Editing a nanobody against a DUF4145 domain-containing protein

The target, a DUF4145 domain-containing protein: MDFLTFFSKLIEALAWPSVIVFVTHRYKSVLSGLLKSVTSLKVGEHFNATFSAQANEVAIASEEELPQELSTVQISLEKQILDLPPRLAILDAWKMVEDAIIFSLDKNNLMTTITMKEEIIRRTPQKGLLLLRNKGYLTTKQARLMNELRMMRNKVIHANLGIEPTQEDAENYVRSALAFINLLKNE

The starting nanobody (VHH): QVQLVESGGALVQPGGSLRLSCAASGFTSPLYMMRWYRQAPGKEREWVAGILINLDIIKYEDSVKGRFTISRDDARNTVYLQMNSLKPEDTAVYYCAKLGRSSSYGLGTYWGQGTQVTVSS

In silico complex, binder last:
């Protein structure tokens, strides 16, 4: 076997594998970045689809549990809220539900302990919902649905989830929120 | 800075009427959630009436329903309690309170100084 022929054949055999390795390695960060972007887009679509499904399910369950009649003041309020971008509409609607929870706890003399002060209810609204349920002001299903509204608002606040609510999501959310506000109004 | 001032408390005969006022100053937010409480001598403070204006919610304690009316005057930044058909049981110090978020002073309940209502022959 000729020495020069052997090394010439060896160099030729390794040339294309080396080019492939170089190209793969050189573009590894670009390819990894594209894969992460595609995965992030699919995860974002999943979170949005899950959020929309939850908004629709809560709206249906709220319509089954509660009267949907609104006063003239509440109809005007609904229109004002839904003129906001969907994200802000959901945040404002939850703030009103929180205010209604606090109003109900206060009216029923349930805010007399350090564990049920307004500051604590604003940070952990589920404590207020549980107390209202345990005292019989909410059914278990009603308290669960209201807590689902809280969890949906939390998902909207966390920008890392990438949830972009639709106008329909906001309409479903706001209608559910007003139904529960009316529930607390009529107790 | 942030202040609630009650006024209008008086001595009145049974069956009489009074209007209490709660003037608010220094709040940067609307008078959104306002309440009246009362405290009789030797008793705990009790909730009397409340208004959550933008949600169209007004509620009264059972013993005052039909006799007391809570209202608001946005122009004067004032909440009223109209008390009709007063009974000796209504004798108490009446307090106004604001509940809800205030951007200037954090979360919490804000109280006035109280106004004395006495119903006696």
């Amino acid at each position: 076997m000729d020495f020069l022929t052997f090394f010439s054949k060896l160099i030729e055999a390794l040339a294309w594998p080396s080019v492939i390795v170089f190209v793969t390695h050189r573009y590894k960060s670009v390819l990894s970045g594209l894969l992460k972007s595609v995965t992030s887009l699919k995860v974002g679509e999943h979170f949005n689809a899950t959020f929309s499904a939850q908004a629709n399910e809560v709206a249906i369950a709220s319509e089954e549990e509660l009267p949907q009649e609104l006063s003239t003041v509440q109809i005007s309020l609904e229109k004002q809220i839904l003129d906001l971008p969907p994200r802000l509409a959901i945040l404002d609607a939850w703030k009103m539900v929180e205010d209604a929870i606090i109003f109900s706890l206060d009216k029923n003399n349930l805010m007399t302990t350090i564990t049920m002060k307004e500051e604590i209810i604003r940070r952990t609204p589920q404590k207020g919902l549980l107390l209202l349920r345990n005292k019989g002001y909410l059914t278990t299903k009603q308290a669960r649905l209201m807590n689902e509204l809280r969890m949906m608002r939390n998902k909207v606040i966390h920008a890392n989830l990438g949830i972009e609510p639709t106008q329909e999501d906001a309409e479903n959310y706001v209608r559910s929120a007003l139904a529960f506000i009316n529930l607390l109004k009529n107790e | 800075q942030v202040q609630l001032v009650e006024s209008g408390g008086a001595l009145v005969q049974p069956g009489g009427s009074l209007r209490l006022s709660c003037a608010a100053s220094g709040f940067t937010s609307p008078l959104y959630m306002m309440r009246w409480y009362r405290q009789a001598p030797g008793k705990e403070r009790e909730w009397v009436a409340g208004i959550l204006i933008n949600l169209d919610i007004i509620k009264y304690e059972d013993s005052v329903k039909g006799r007391f009316t809570i209202s608001r005057d946005d122009a004067r930044n004032t909440v009223y309690l109209q008390m009709n058909s007063l009974k000796p049981e209504d004798t108490a110090v009446y307090y106004c309170a604001k509940l809800g978020r205030s951007s200037s002073y954090g979360l919490g309940t804000y109280w006035g100084q109280g106004t004395q209502v006495t119903v006696s022959s």

The site is largely helical. Target F103 lies against the binder's CDR1 and CDR2, with acidic D99 and D106 and basic K107 and K185 around it on the target surface. The binder's CDR3 reaches target E118, E119 and R122. Numbering is sequential along each chain and follows no antibody scheme. All structures and outcomes here are computed predictions, untested by experiment.

Each mutant is made from the running best, initially the starting nanobody, and all edits are to the binder.

Binder Y32 hydrogen-bonds to target D99, while binder K59 touches target F103 and K107 and bonds to the K185 backbone. Can I order Y32->W with K59->N without expecting to lose binding?

Prediction: No, binding likely drops sharply. No reliable pose emerges. Asparagine may be too short to replace lysine, but either edit could be responsible.

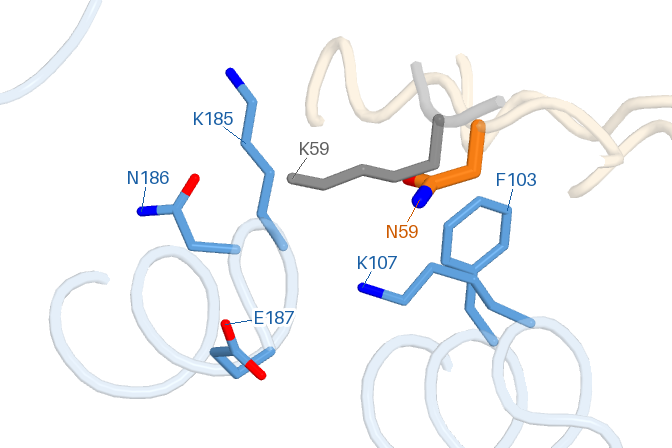
K59->N beside target F103, K107 and K185, with the old side chain gray, the new one orange and target residues blue. Only one of the repeated predictions is pictured each time, with dashes for its possible hydrogen bonds; the text counts only contacts that most of the models share.

Binder L99 contacts target I102, D106, M111 and E118, and binder K59 spans target F103, K107 and K185. Compared with the running best, does the K59->N, L99->D mutant have better predicted binding?

Prediction: No, it declines steeply. The binder's placement is uncertain. Besides shortening the lysine, this pair brings an acid near acidic target residues, which may repel it.

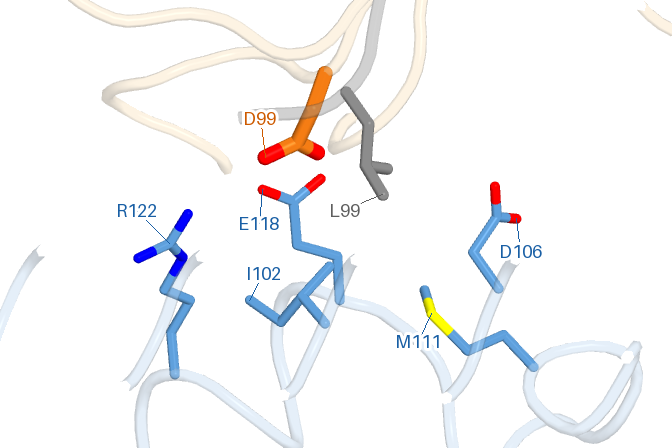
L99->D, laid onto the earlier pose, near target I102, D106 and E118.

Binder M33 rests against target D99 and F103, while binder G108 has no stable contact. Does M33->W with G108->Y improve predicted binding?

Prediction: No, it makes it much worse. The new contacts cannot be read reliably. Tryptophan may crowd a space that suits flexible methionine.

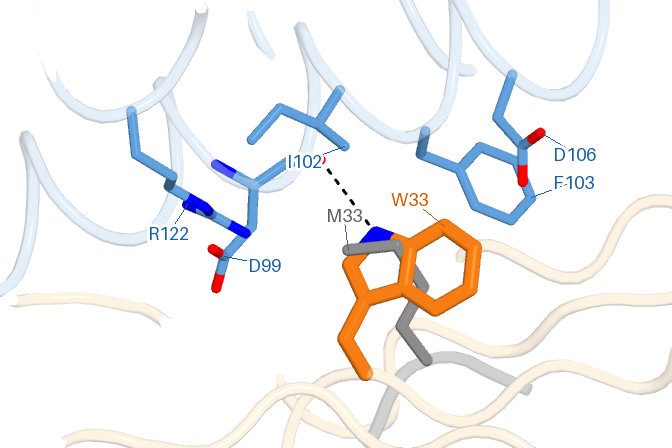
M33->W near target D99, I102 and F103.

Binder L52 touches target D99 and F103, and binder L107 touches target E119 and R122. Does L52->T with L107->V push predicted affinity up or down?

Prediction: Down, by a lot. The mutant finds no convincing placement. Small, polar threonine may cover target F103 poorly, though its effect is not isolated.

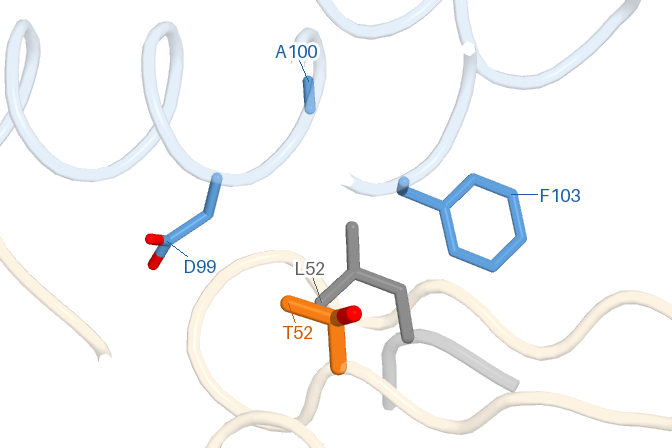
L52->T beside target D99, A100 and F103.

Can I order L52->F with G108->H and expect to keep binding, given that binder L52 meets target D99 and F103 and the glycine has no regular partner?

Prediction: No, a large loss is likely. Again there is no dependable pose. Phenylalanine is still hydrophobic, so leucine's shape may matter, unless the histidine is to blame.

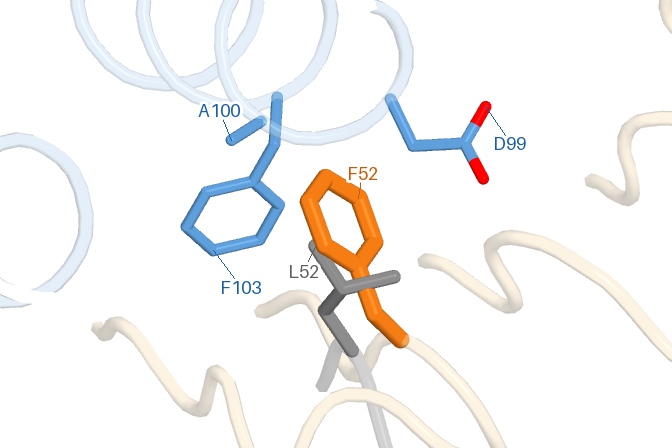
L52->F beside target D99, A100 and F103.

Binder L55 lies against target M96 and I181, while binder G106 makes no lasting contact. Is the L55->V, G106->D version predicted to bind better than the running best?

Prediction: Yes, binding improves, and both edits are carried forward. V55 keeps the same partners, and binder D106 has no steady one. Elsewhere, binder L52 gains target A100, binder K59 bonds to the target E187 backbone, and binder R101 forms a salt bridge with target D99. Valine may let CDR2 settle closer, or aspartate may reshape CDR3.

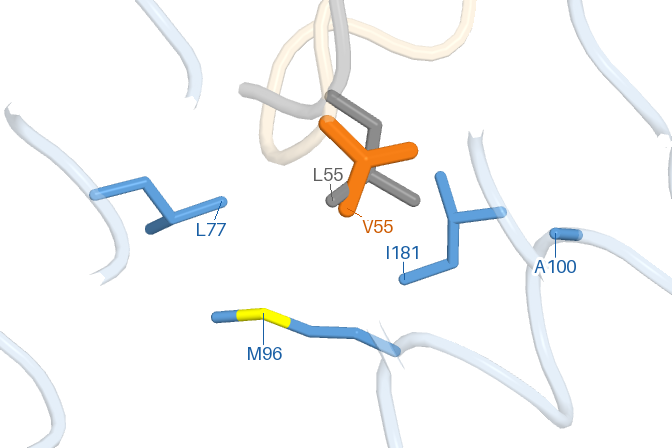
L55->V among target L77, M96, A100 and I181.

Binder L52 now touches target D99, A100 and F103, and binder S103 has no consistent partner. Does L52->W with S103->Y improve modelled binding?

Prediction: No, it is far worse. No trustworthy pose results. Smaller and larger replacements for L52 all accompany losses, suggesting a closely fitted space, although each comes with another edit.

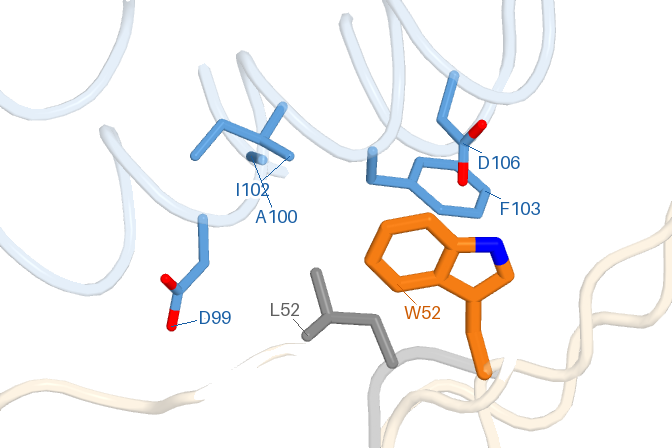
L52->W near target D99, A100 and F103.

Binder M33 contacts target D99, I102 and F103, while binder R101 touches target K95 and pairs with D99. Which way does M33->K with R101->K move predicted affinity?

Prediction: Sharply down. The interface is unresolved. A charge may be unwelcome against hydrophobic target I102 and F103, and lysine may not reproduce arginine's salt bridge.

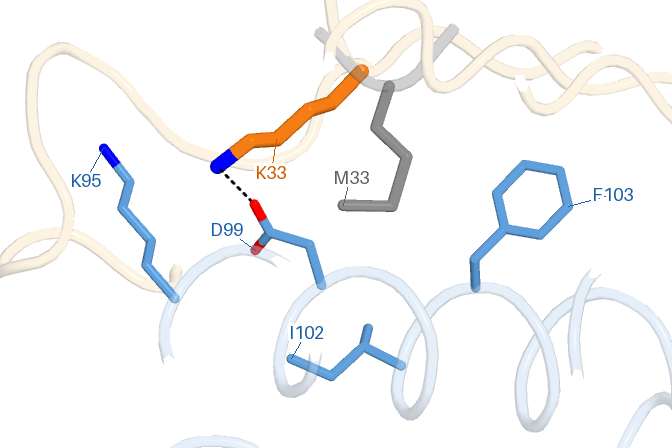
M33->K near target K95, D99, I102 and F103.

Binder I57 sits against target F103 and K185, and binder G108 grazes target E118. Can I order I57->H with G108->Y without a predicted loss of binding?

Prediction: No, binding likely falls a long way. No clear pose is found. The more polar histidine may be a poor substitute for isoleucine against the target's aromatic ring.

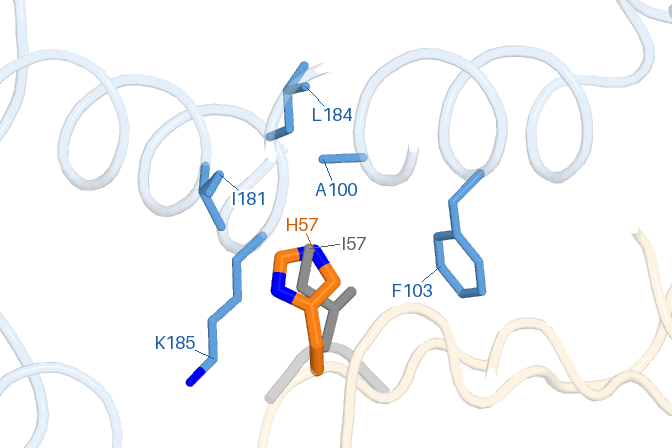
I57->H, laid onto the earlier pose, near target F103, I181 and K185.

Binder R35 forms a salt bridge with target D106, whereas the binder's own D106 has no stable contact. Against the running best, does the R35->Y, D106->S mutant show improved computed binding?

Prediction: No, it declines greatly. Its placement is unreliable. Tyrosine cannot form the salt bridge, a plausible cause, though the serine could also unsettle CDR3.

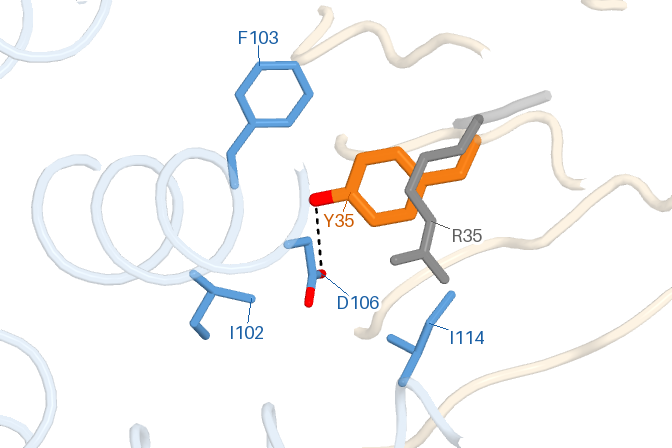
R35->Y near target I102, F103 and D106.

Binder G108 brushes target E118, and binder T109 hydrogen-bonds to it. Does G108->T with T109->D improve predicted binding?

Prediction: Yes, and both edits join the running best. Neither new residue holds a target contact, and binder L99 also leaves target E118. However, binder Y32 gains contact with target D99, binder K59 bonds to the target L184 backbone, and binder R101 adds a salt bridge to target E98. The benefit seems indirect, perhaps from a rearranged CDR3.

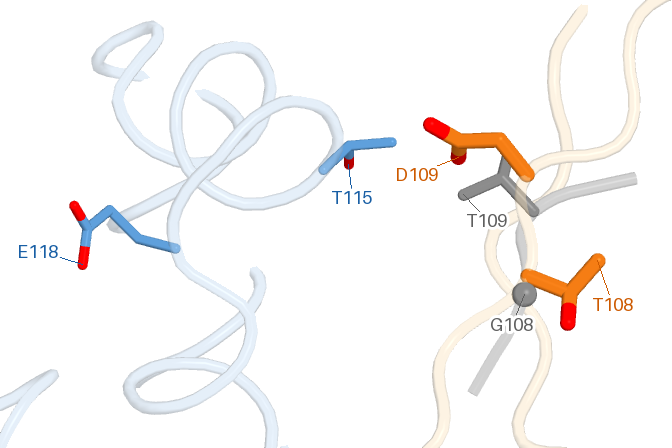
G108->T and T109->D near target T115 and E118.

Binder K59 touches target F103 and K107 and bonds to the target backbone at L184, K185 and E187. Binder R101 pairs with target E98 and D99. Does K59->D with R101->H send expected affinity up or down?

Prediction: Far down. The pose shifts. D59 still touches target F103 and forms a salt bridge with K107, but loses the backbone bonds. H101 meets target I102 in place of the acids. The new charge pair apparently cannot repay what the long, basic side chains supply.

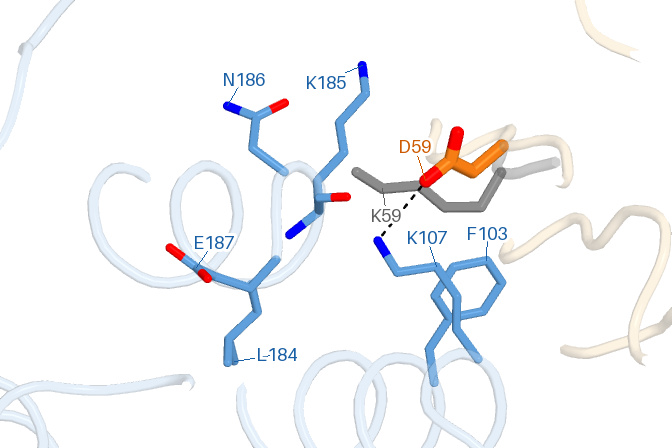
K59->D near target F103, K107, L184, K185 and E187.

Binder M33 lies on target I102 and F103, while binder D56 touches target V73 and has a backbone hydrogen bond with K185. Can I order M33->A with D56->W and expect binding to hold?

Prediction: No, it likely drops heavily. No credible pose remains. Alanine may leave a hydrophobic gap, and tryptophan may be too bulky beside target V73.

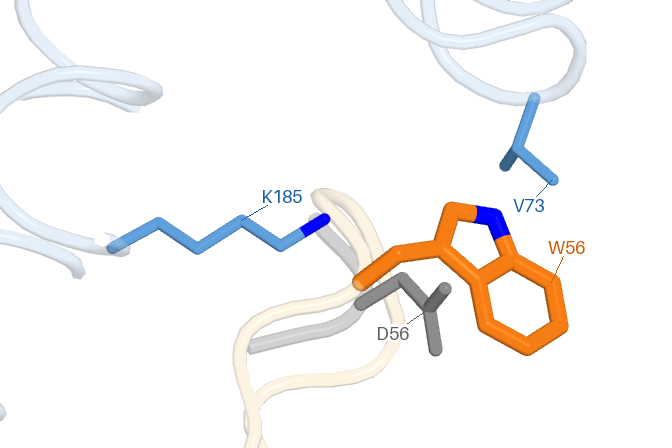
D56->W beside target V73 and K185.

Binder D56 meets target V73 and K185, and binder L107 now touches target I102 and R122. Is predicted binding better for the D56->Q, L107->V version than for the running best?

Prediction: No, it is on a par, and neither edit is kept. Q56 retains target V73 without the backbone bond, V107 touches target M111 and R122, and binder Y32 loses target D99. Both positions seem to allow some change, which points toward L52->T as the trouble in the earlier L107->V mutant.

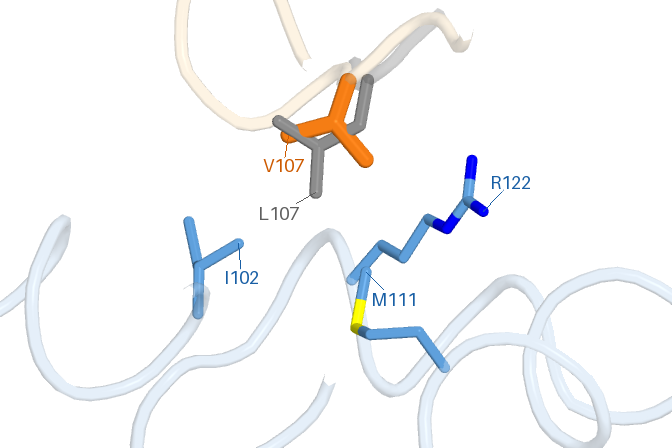
L107->V near target I102, M111 and R122.

Binder L107 rests on target I102 and R122, while binder T108 has no lasting partner. Does L107->Y with T108->Y improve modelled binding?

Prediction: Yes, and both edits are kept. Y107 lies against target E119 and R123 and makes a backbone hydrogen bond with R122, while Y108 has no steady contact. Binder D109 gains a salt bridge to target R122, despite nearing like-charged E118, and binder L99 gains target D106. Binder Y32 loses target D99, and binder R101 loses its bridge to target E98. Tyrosine's broad ring may suit the long charged side chains here, though the credit cannot be divided. The tolerance of Y108 also casts suspicion on M33->W and I57->H in the earlier G108->Y mutants.

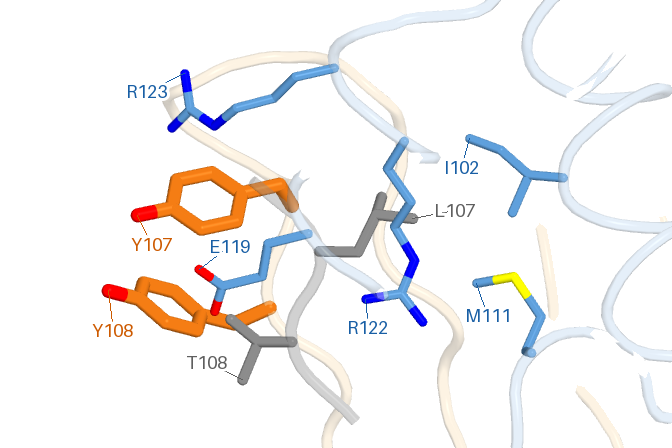
L107->Y and T108->Y near target E119, R122 and R123.

Binder G100 skims target I102 and R122, and binder Y107 engages target E119, R122 and R123. Does G100->F with Y107->Q raise or lower predicted affinity?

Prediction: It lowers it greatly. Neither new residue keeps a stable contact. Binder R101 loses target K95 and D99, and binder D109 loses its bridge to target R122. Added bulk at the glycine, removal of the tyrosine ring, or both may displace CDR3.

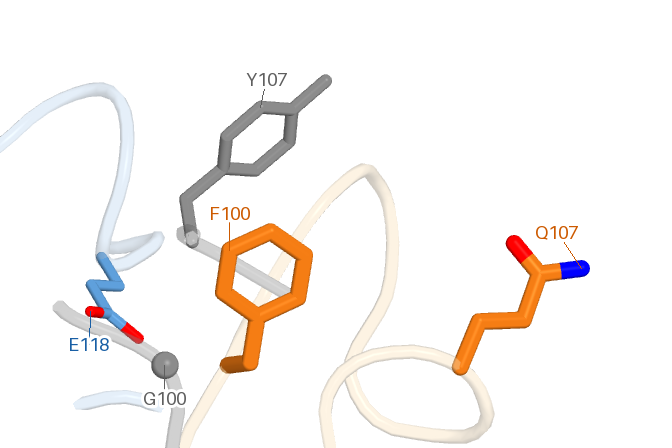
Y107->Q and G100->F near target E118, with the old binder laid onto the new pose.

Binder R35 pairs with target D106, and binder Y108 has no regular contact. Can I order R35->E with Y108->N without expecting weaker binding?

Prediction: No, a steep drop is likely. The pose is undetermined. Glutamate probably repels target D106, and both R35 mutants fit a need for the salt bridge, although neither isolates it.

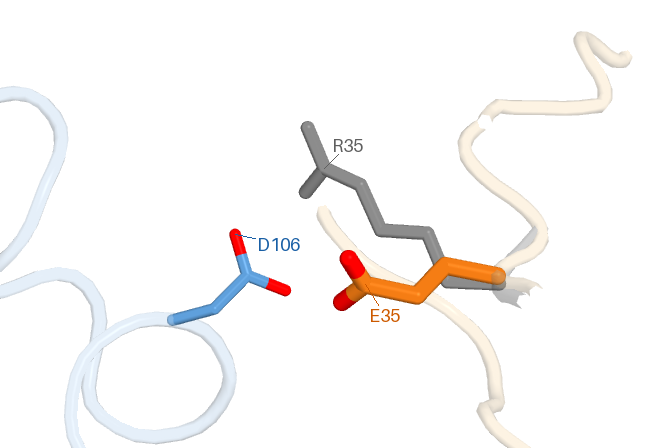
R35->E, laid onto the earlier pose, beside target D106.

Binder I51 only grazes target F103, while binder V55 contacts target M96 and I181. Does the I51->L, V55->T version surpass the running best in predicted binding?

Prediction: No, binding declines sharply. No reliable contacts can be assigned. Threonine resembles valine in shape but brings a hydroxyl to a hydrophobic patch, which may be costly. Leucine could also disturb CDR2.

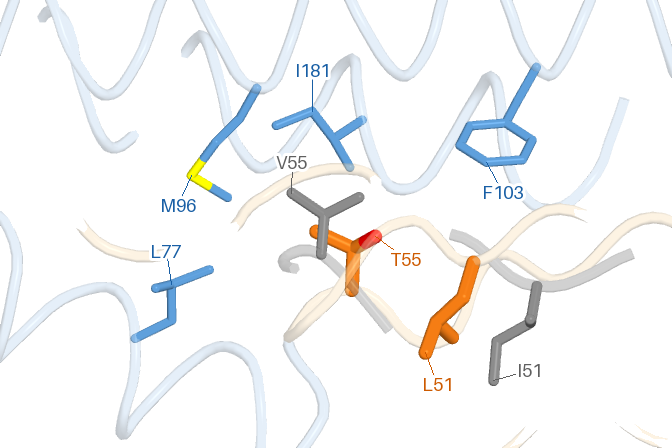
V55->T and I51->L near target M96, F103 and I181.

The overall best carries L55->V, G106->D, L107->Y, G108->Y (by way of threonine) and T109->D. It has a confidently modelled interface and is predicted to bind far better than the start.

Its sequence: QVQLVESGGALVQPGGSLRLSCAASGFTSPLYMMRWYRQAPGKEREWVAGILINVDIIKYEDSVKGRFTISRDDARNTVYLQMNSLKPEDTAVYYCAKLGRSSSYDYYDYWGQGTQVTVSS

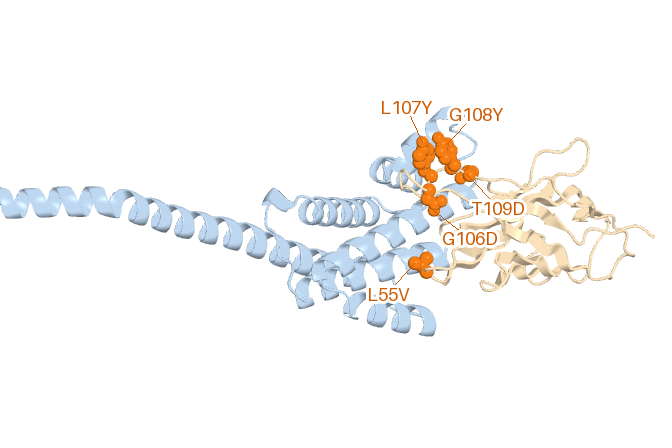
The whole final complex, with the target pale blue, the binder pale orange and side chains that differ from the start as orange spheres.

The predictions favor a close hydrophobic fit around target F103, supplied by binder M33, L52 and I57, with binder V55 on target M96 and I181. Around that center they favor complementary polar groups: binder R35 and W47 at target D106, binder R101 and N54 at target D99, binder S102 at target K95 and E98, and the long binder K59 reaching the target backbone at K185 and E187. Further along CDR3, they favor an aromatic Y107 against target E119 and R123 and an acidic D109 paired with target R122.

Because the edits come in pairs, lessons about single positions remain inferences. With that caution, the predictions favor avoiding large size changes at binder positions 33 and 52, polar groups on the hydrophobic contacts, bulk at binder G100, and loss of the long, basic side chains at binder positions 35, 59 and 101.